Q: The target is the bacterial ribonuclease VapC: MVALLDVNVLVALFDGAHIHHESAHYWFGRRRDAGWATCPLTENGFVRVISSAAYPGRRTTVSDAIDRLRAFSQSGGHVFWEDSVSLRDAALVDPGRIGGAPRVTNVYLLALALRRGGRLATFDRKISRSAVAGAEARHLALIEP

The starting minibinder is: MRLIDALESLLAAYRAAASSDEIRARAERYIGEVPAEDRPLLRRFYRILVPDPKSPNERAYGIWRLQDMIFQVRREER

Predicted starting complex, target first:
Amino acid sequence: MVALLDVNVLVALFDGAHIHHESAHYWFGRRRDAGWATCPLTENGFVRVISSAAYPGRRTTVSDAIDRLRAFSQSGGHVFWEDSVSLRDAALVDPGRIGGAPRVTNVYLLALALRRGGRLATFDRKISRSAVAGAEARHLALIEP
Amino acid sequence: MRLIDALESLLAAYRAAASSDEIRARAERYIGEVPAEDRPLLRRFYRILVPDPKSPNERAYGIWRLQDMIFQVRREER
Repeated sequence: MVALLDVNVLVALFDGAHIHHESAHYWFGRRRDAGWATCPLTENGFVRVISSAAYPGRRTTVSDAIDRLRAFSQSGGHVFWEDSVSLRDAALVDPGRIGGAPRVTNVYLLALALRRGGRLATFDRKISRSAVAGAEARHLALIEP
Repeated sequence: MRLIDALESLLAAYRAAASSDEIRARAERYIGEVPAEDRPLLRRFYRILVPDPKSPNERAYGIWRLQDMIFQVRREER
């Protein structure tokens, strides 16, 4: 099952000083052959986070973050998922179950992964799975730190 | 031995389709040869090496990891 990599997974993979760097690569190296995905939100989010002046780890420039992401996408097993779902789709997303603003993006990413027949890989254990119609535990790859 | 030279040697081994045993032996030797402050980084990388790259995807992953580590080391030297 193809795994959509959340922003926190991408950051951990790219920053050698990240507290979860080893666990991210351990998980990824063992599961990458099943395929892995990015989407516009995760790519944009990764670049913005790792290039931010407030980033506490090994910060990189916007240009370098994009170049590194491109090289990663060429390392094998990558698929790009266009934004093909909407939070407005009542058949897919129940707004009342999202729980709050910090959960919005993770619910979107889970919905996208479900629509694509894949799963969301993340370190974040607080995902409002019930907000996404048909989402089951198997649609989440919760990476242990 | 400088950390950057160790990483470039490991990258060359991956590109030359060296066996996992050869890559492992180089990594273990280089951990002892780099400055003490660099050993934790190299040891962390070594512990999570991809198994023997028997497929193009596995080899490409190893190459990417080494190139990205080299990039990070070079940026920190500026």

A: All structures and binding changes here are computed predictions, not laboratory measurements.

Q: The binder's Trp64, in helix 4, packs against the target's Phe14, His25, Ala71, Phe72 and Ser75. Could you tell me whether W64F improves affinity?

A: No, predicted affinity drops. The mutant has no reliable modelled placement, so its contacts cannot be read. Phenylalanine may be too small for this site.

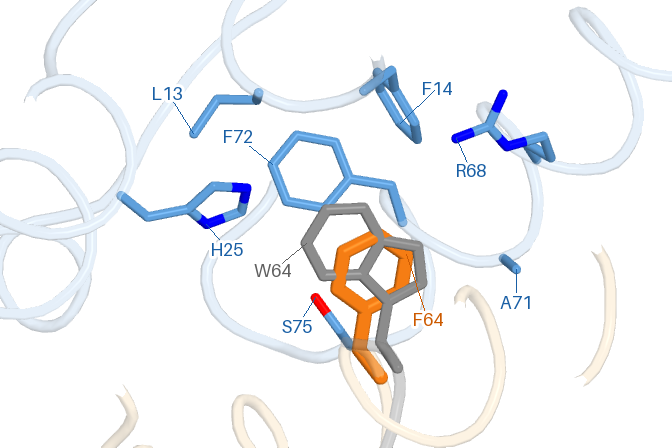
W64F near the target's Phe14, His25 and Phe72, with the old side chain gray, the new one orange and target residues blue. Only one of the repeated predictions is pictured each time, with dashes for its possible hydrogen bonds; the text goes by what most predictions agree on, which may be fewer bonds.

Q: In helix 3, the binder's Arg44 hydrogen-bonds to the backbone of the target's Gly16 and rests on Glu22. Is this binder improved by R44Q?

A: It appears so; predicted binding strengthens. Gln44 lies against the target's His21 and Glu22, so a shorter, neutral side chain may fit there more comfortably. This mutant becomes the running best.

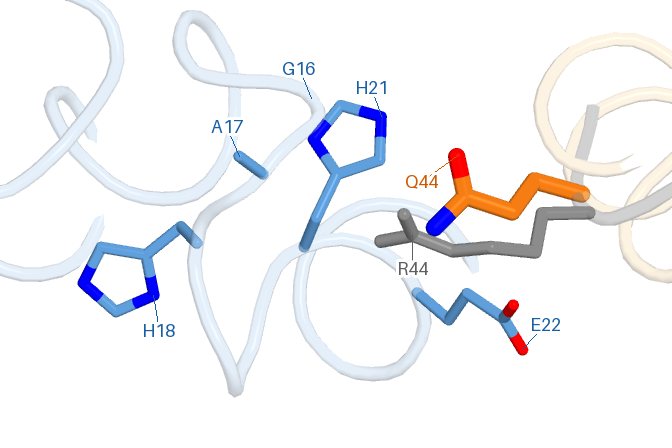
R44Q near the target's Gly16, His21 and Glu22.

Q: The binder's Asp68, in helix 4, forms a salt bridge with the target's Arg68. How does D68V change affinity?

A: It probably lowers it. Val68 meets the target's Phe14 instead. The binder's Ala60, Trp64 and Phe71 gain packing, but its Gln44 and Arg47 lose the target's Glu22, and its Ile48 loses His25. Without the charge pair, the binder seems to shift.

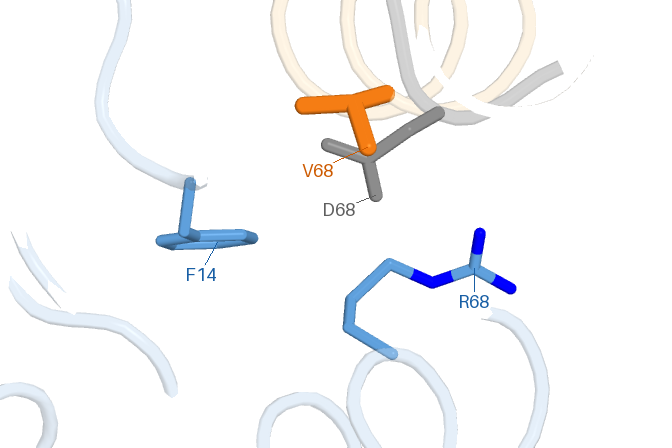
D68V near the target's Phe14 and Arg68.

Q: With Gln44 in place, the binder's Trp64 touches the same five target residues. Could you tell me whether W64F improves affinity now?

A: No, predicted affinity drops sharply. Phe64 keeps four partners but misses the target's His25, and the binder's Ser55 loses a hydrogen bond to the target's Asp33. A single ring probably cannot span the site.

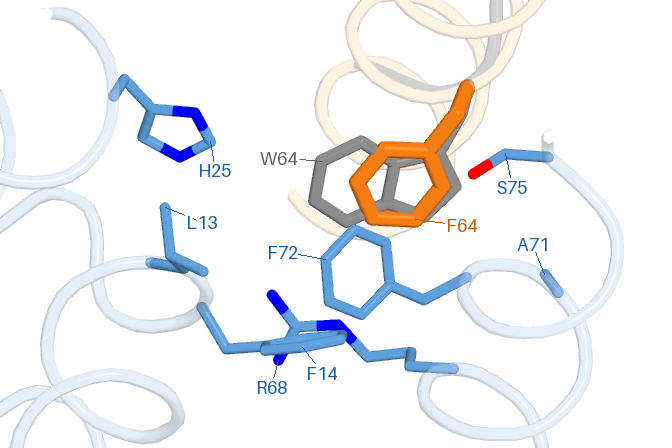
W64F near the target's Phe14, His25, Ala71 and Phe72.

Q: The binder's Gln44 sits against the target's His21 and Glu22. Is this binder improved by Q44N?

A: It appears not; predicted binding hardly changes. Asn44 only grazes the target's Gly16 and Glu22. The binder's Asn57 gains a hydrogen bond to the target's Arg32, while its Ser55 and Glu58 part from Asp33. Glutamine's packing therefore seems dispensable, and shedding arginine may be what helps. Gln44 stays.

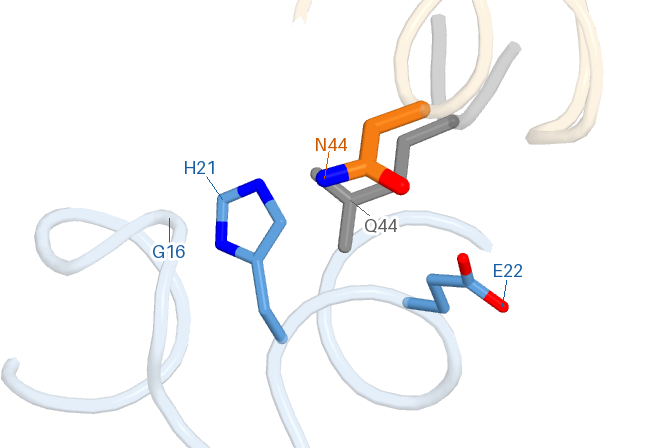
Q44N near the target's Gly16, His21 and Glu22.

Q: Back to the binder's Asp68 and its salt bridge with the target's Arg68. How does D68S change affinity?

A: It probably lowers it a great deal. Ser68 hydrogen-bonds to that arginine, and the binder's Ala60 and Trp64 gain contacts, but its Gln44, Arg47 and Ile48 lose the same ones as with valine. Both substitutions suggest that the negative charge holds the binder in position.

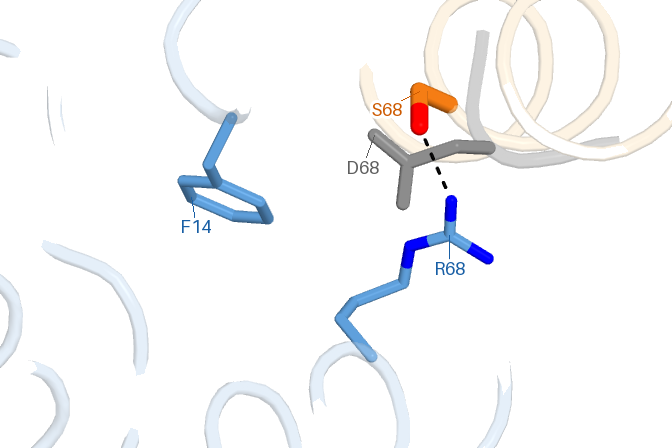
D68S near the target's Phe14 and Arg68.

Q: The binder's Ala60, in helix 4, just brushes the target's Arg32 and Ser75. Could you tell me whether A60G improves affinity?

A: Yes, predicted affinity improves. Gly60 only skims Ser75. The binder's Asn57 gains a hydrogen bond to the target's Arg32, while its Ser55 loses one to Asp33. Removing the methyl may let the helix settle closer, but Q44N makes the same swap without benefit, so the contacts leave the gain unexplained. A60G joins the running best.

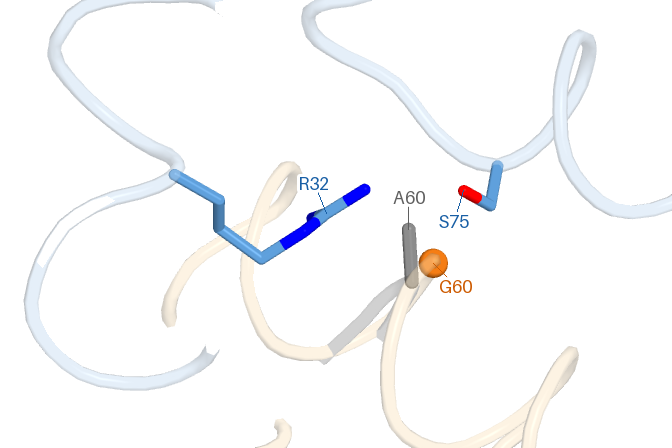
A60G near the target's Arg32 and Ser75.

Q: The binder's Trp64 still lies among the target's Phe14, His25, Ala71, Phe72 and Ser75. Is this binder improved by W64E?

A: It appears not; predicted binding worsens greatly, and the mutant cannot be placed with confidence. Glutamate probably suffers both from lacking the broad ring and from bringing charge into a largely nonpolar site.

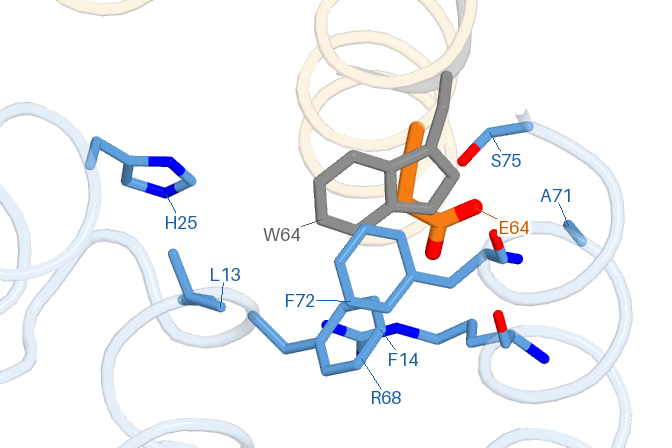
W64E near the target's Phe14, His25 and Phe72.

Q: How does W64I, replacing that same tryptophan and its five partners' ring contact with a branched side chain, change affinity?

A: It probably lowers it steeply. Again the modelled position is too uncertain to interpret. Isoleucine is hydrophobic, so the site seems to need size and a flat shape as well.

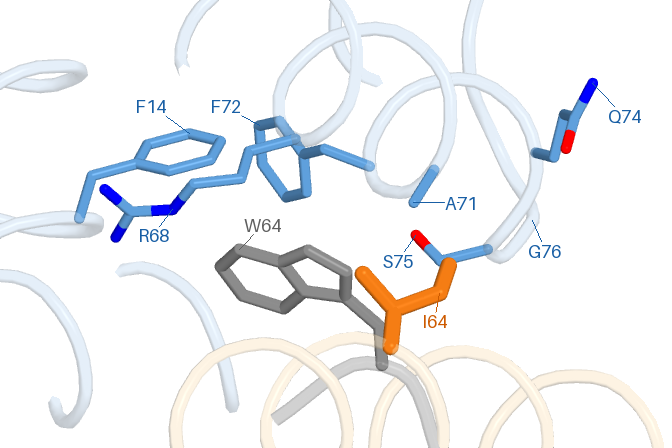
W64I, laid onto the earlier design's pose, near the target's Phe14, Ala71, Phe72 and Ser75.

Q: The binder's Glu58, in helix 4, sits close to the target's Asp33, another negative charge. Could you tell me whether E58Q improves affinity?

A: Yes, predicted affinity improves. Gln58 hydrogen-bonds to the target's Asp33 and the backbone of Gly29, and the binder's Asn57 now packs against Asp33. The amide likely removes a repulsion while supplying a hydrogen-bond donor of about the same size. The running best now carries R44Q, A60G and E58Q.

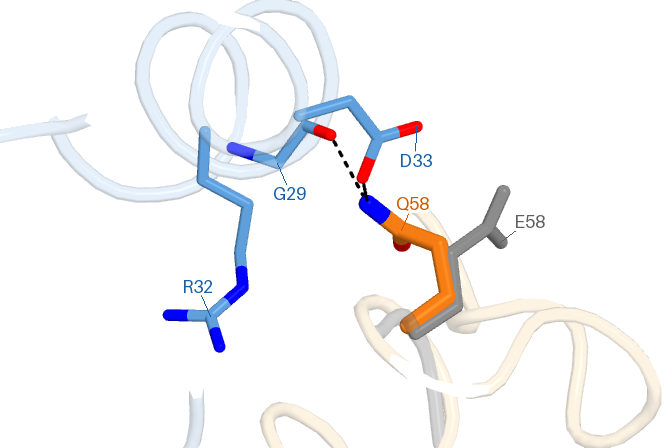
E58Q near the target's Gly29, Arg32 and Asp33.

Q: In that design, the binder's Trp64 keeps its contacts with the target's Phe14, His25, Ala71, Phe72 and Ser75. Is this binder improved by W64F?

A: It appears not; predicted binding worsens. Phe64 again reaches all but His25. The gains elsewhere do not seem to make the larger ring expendable.

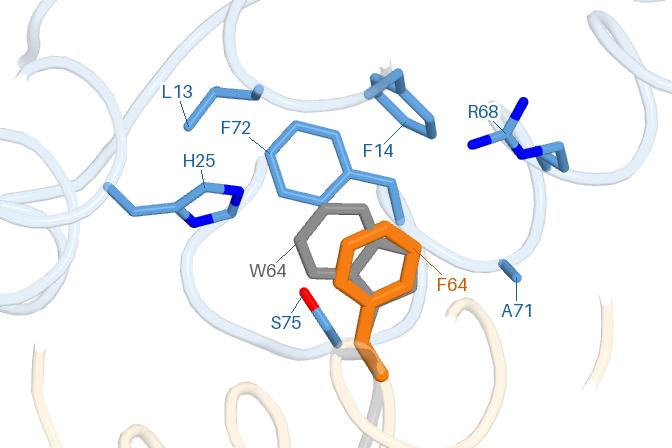
W64F near the target's Phe14, His25, Phe72 and Ser75.

Q: The binder's Gln72, in helix 4, leans on the target's Arg68. How does Q72L change affinity?

A: It probably leaves it unchanged. Leu72 leans on the same arginine, which suggests that this contact needs some bulk but no amide. Gln72 stays.

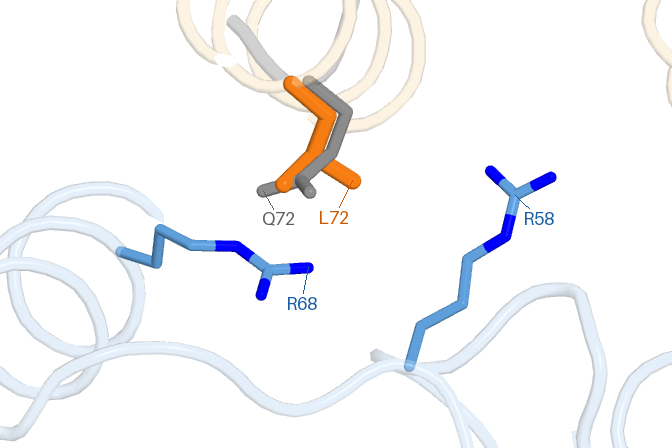
Q72L near the target's Arg58 and Arg68.

Q: The binder's Gln67, also in helix 4, has no consistent partner on the target. Could you tell me whether Q67R improves affinity?

A: No, predicted affinity is steady. Arg67 finds no lasting partner either, so its charge presumably has little to act on. The edit is not kept.

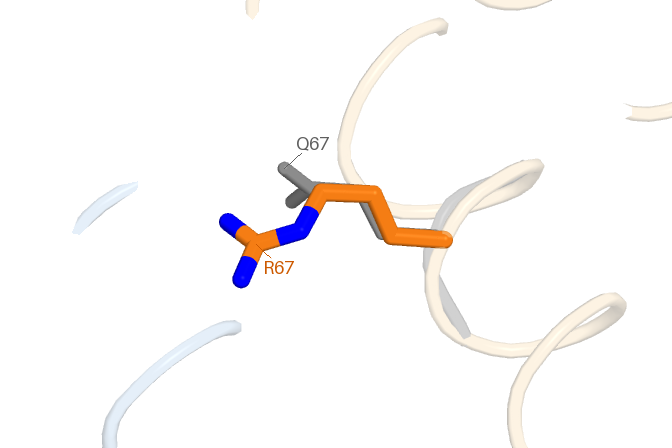
Q67R, with no target residue close enough to be drawn.

Q: The binder's Tyr61, in helix 4, hydrogen-bonds to the side chain and backbone of the target's His25, and packs against His25, Phe28, Gly29 and Arg32. Is this binder improved by Y61V?

A: It appears not; predicted binding is far worse. Val61 touches only Phe28 and Arg32. The binder's Asn57 also loses a hydrogen bond to the target's Arg32, and its Gln58 loses the one to Gly29. Valine probably lacks the reach both to engage His25 and to steady its neighbours.

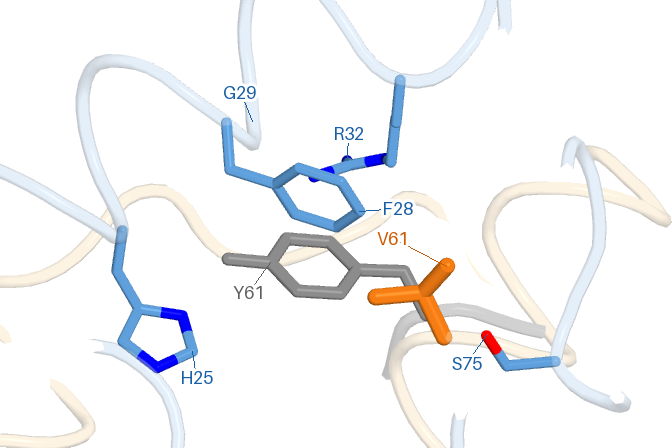
Y61V near the target's His25, Phe28, Gly29 and Arg32.

Q: The binder's Glu76, in helix 4, forms a salt bridge with Arg58 in a target loop. How does E76D change affinity?

A: It probably leaves it unchanged. Asp76 keeps the bridge, so side-chain length seems to matter little here. Glu76 stays.

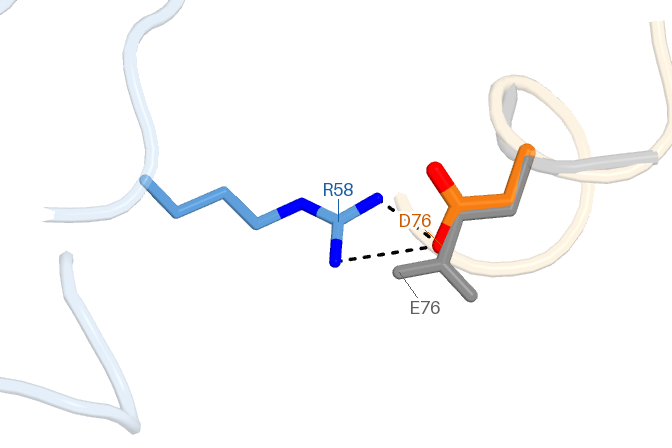
E76D near the target's Arg58.

Q: Could you tell me whether E76R, which reverses the binder's charge in that bridge to the target's Arg58, improves affinity?

A: No, predicted affinity is steady. Arg76 packs against Arg58 despite their like charges. This bridge apparently contributes little, perhaps because it lies at the solvent-exposed rim. The running best is unchanged.

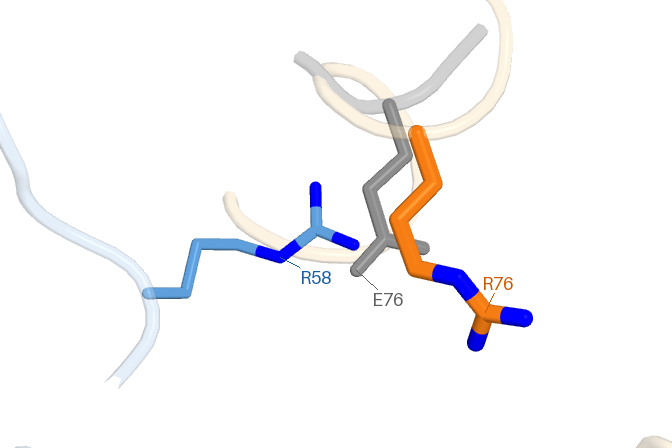
E76R near the target's Arg58.

Q: The binder's Tyr61 bonds to the target's His25 and also covers Phe28, Gly29 and Arg32. Is this binder improved by Y61N?

A: It appears not; predicted binding falls markedly. Asn61 touches only Arg32, gaining a hydrogen bond to it while the binder's Asn57 loses one. With small polar and small nonpolar replacements both faring poorly, the long aromatic side chain seems important, though neither separates the ring's role from the hydroxyl's.

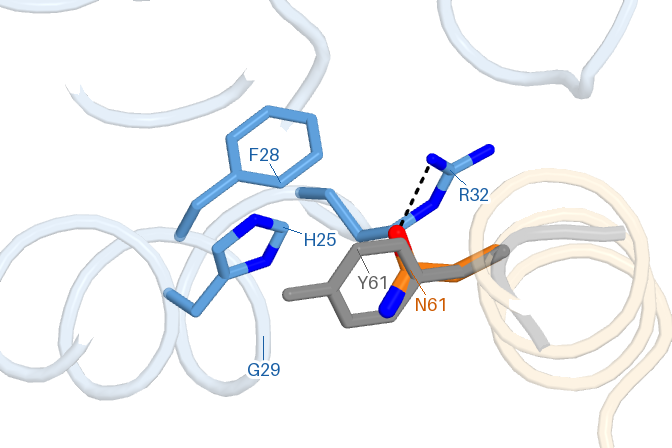
Y61N near the target's His25, Phe28, Gly29 and Arg32.

Q: Which design is best overall?

A: The one combining R44Q, E58Q and A60G, which is predicted to bind far better than the start and has a confidently modelled interface: MRLIDALESLLAAYRAAASSDEIRARAERYIGEVPAEDRPLLRQFYRILVPDPKSPNQRGYGIWRLQDMIFQVRREER

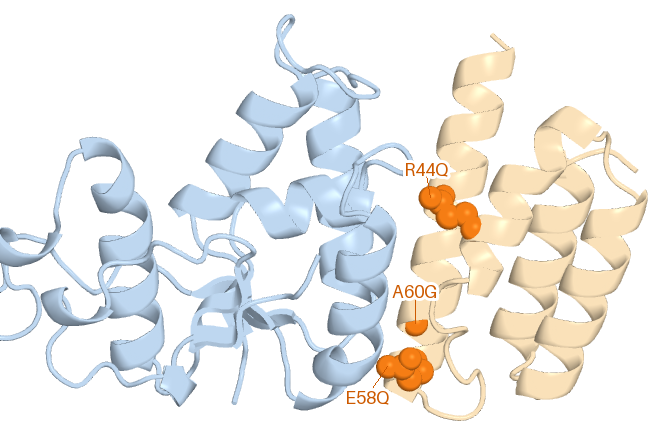
The final complex, with the target pale blue, the binder pale orange and the side chains that differ from the start as orange spheres.

Q: What does this target want from a binder?

A: The predictions favor an interface carried by three residues of the binder's helix 4. Trp64 spans the target's Phe14, His25, Ala71, Phe72 and Ser75. Tyr61 bonds to the target's His25 and lies along Phe28, Gly29 and Arg32. Asp68 supplies a negative charge for the target's Arg68. Shrinking either aromatic or removing that charge is best avoided.

Around this core, the predictions favor a neutral amide over arginine at binder position 44, glycine over alanine at 60, and glutamine at 58, where an acid would face the target's Asp33. Binder positions 67, 72 and 76 tolerate the substitutions tried. The salt bridges from the binder's Arg47 to the target's Glu22 and from its Arg75 to the target's Asp64 appear in the final model but are not tested directly. As positions 68 and 76 show, one salt bridge can be central to predicted binding while another hardly matters.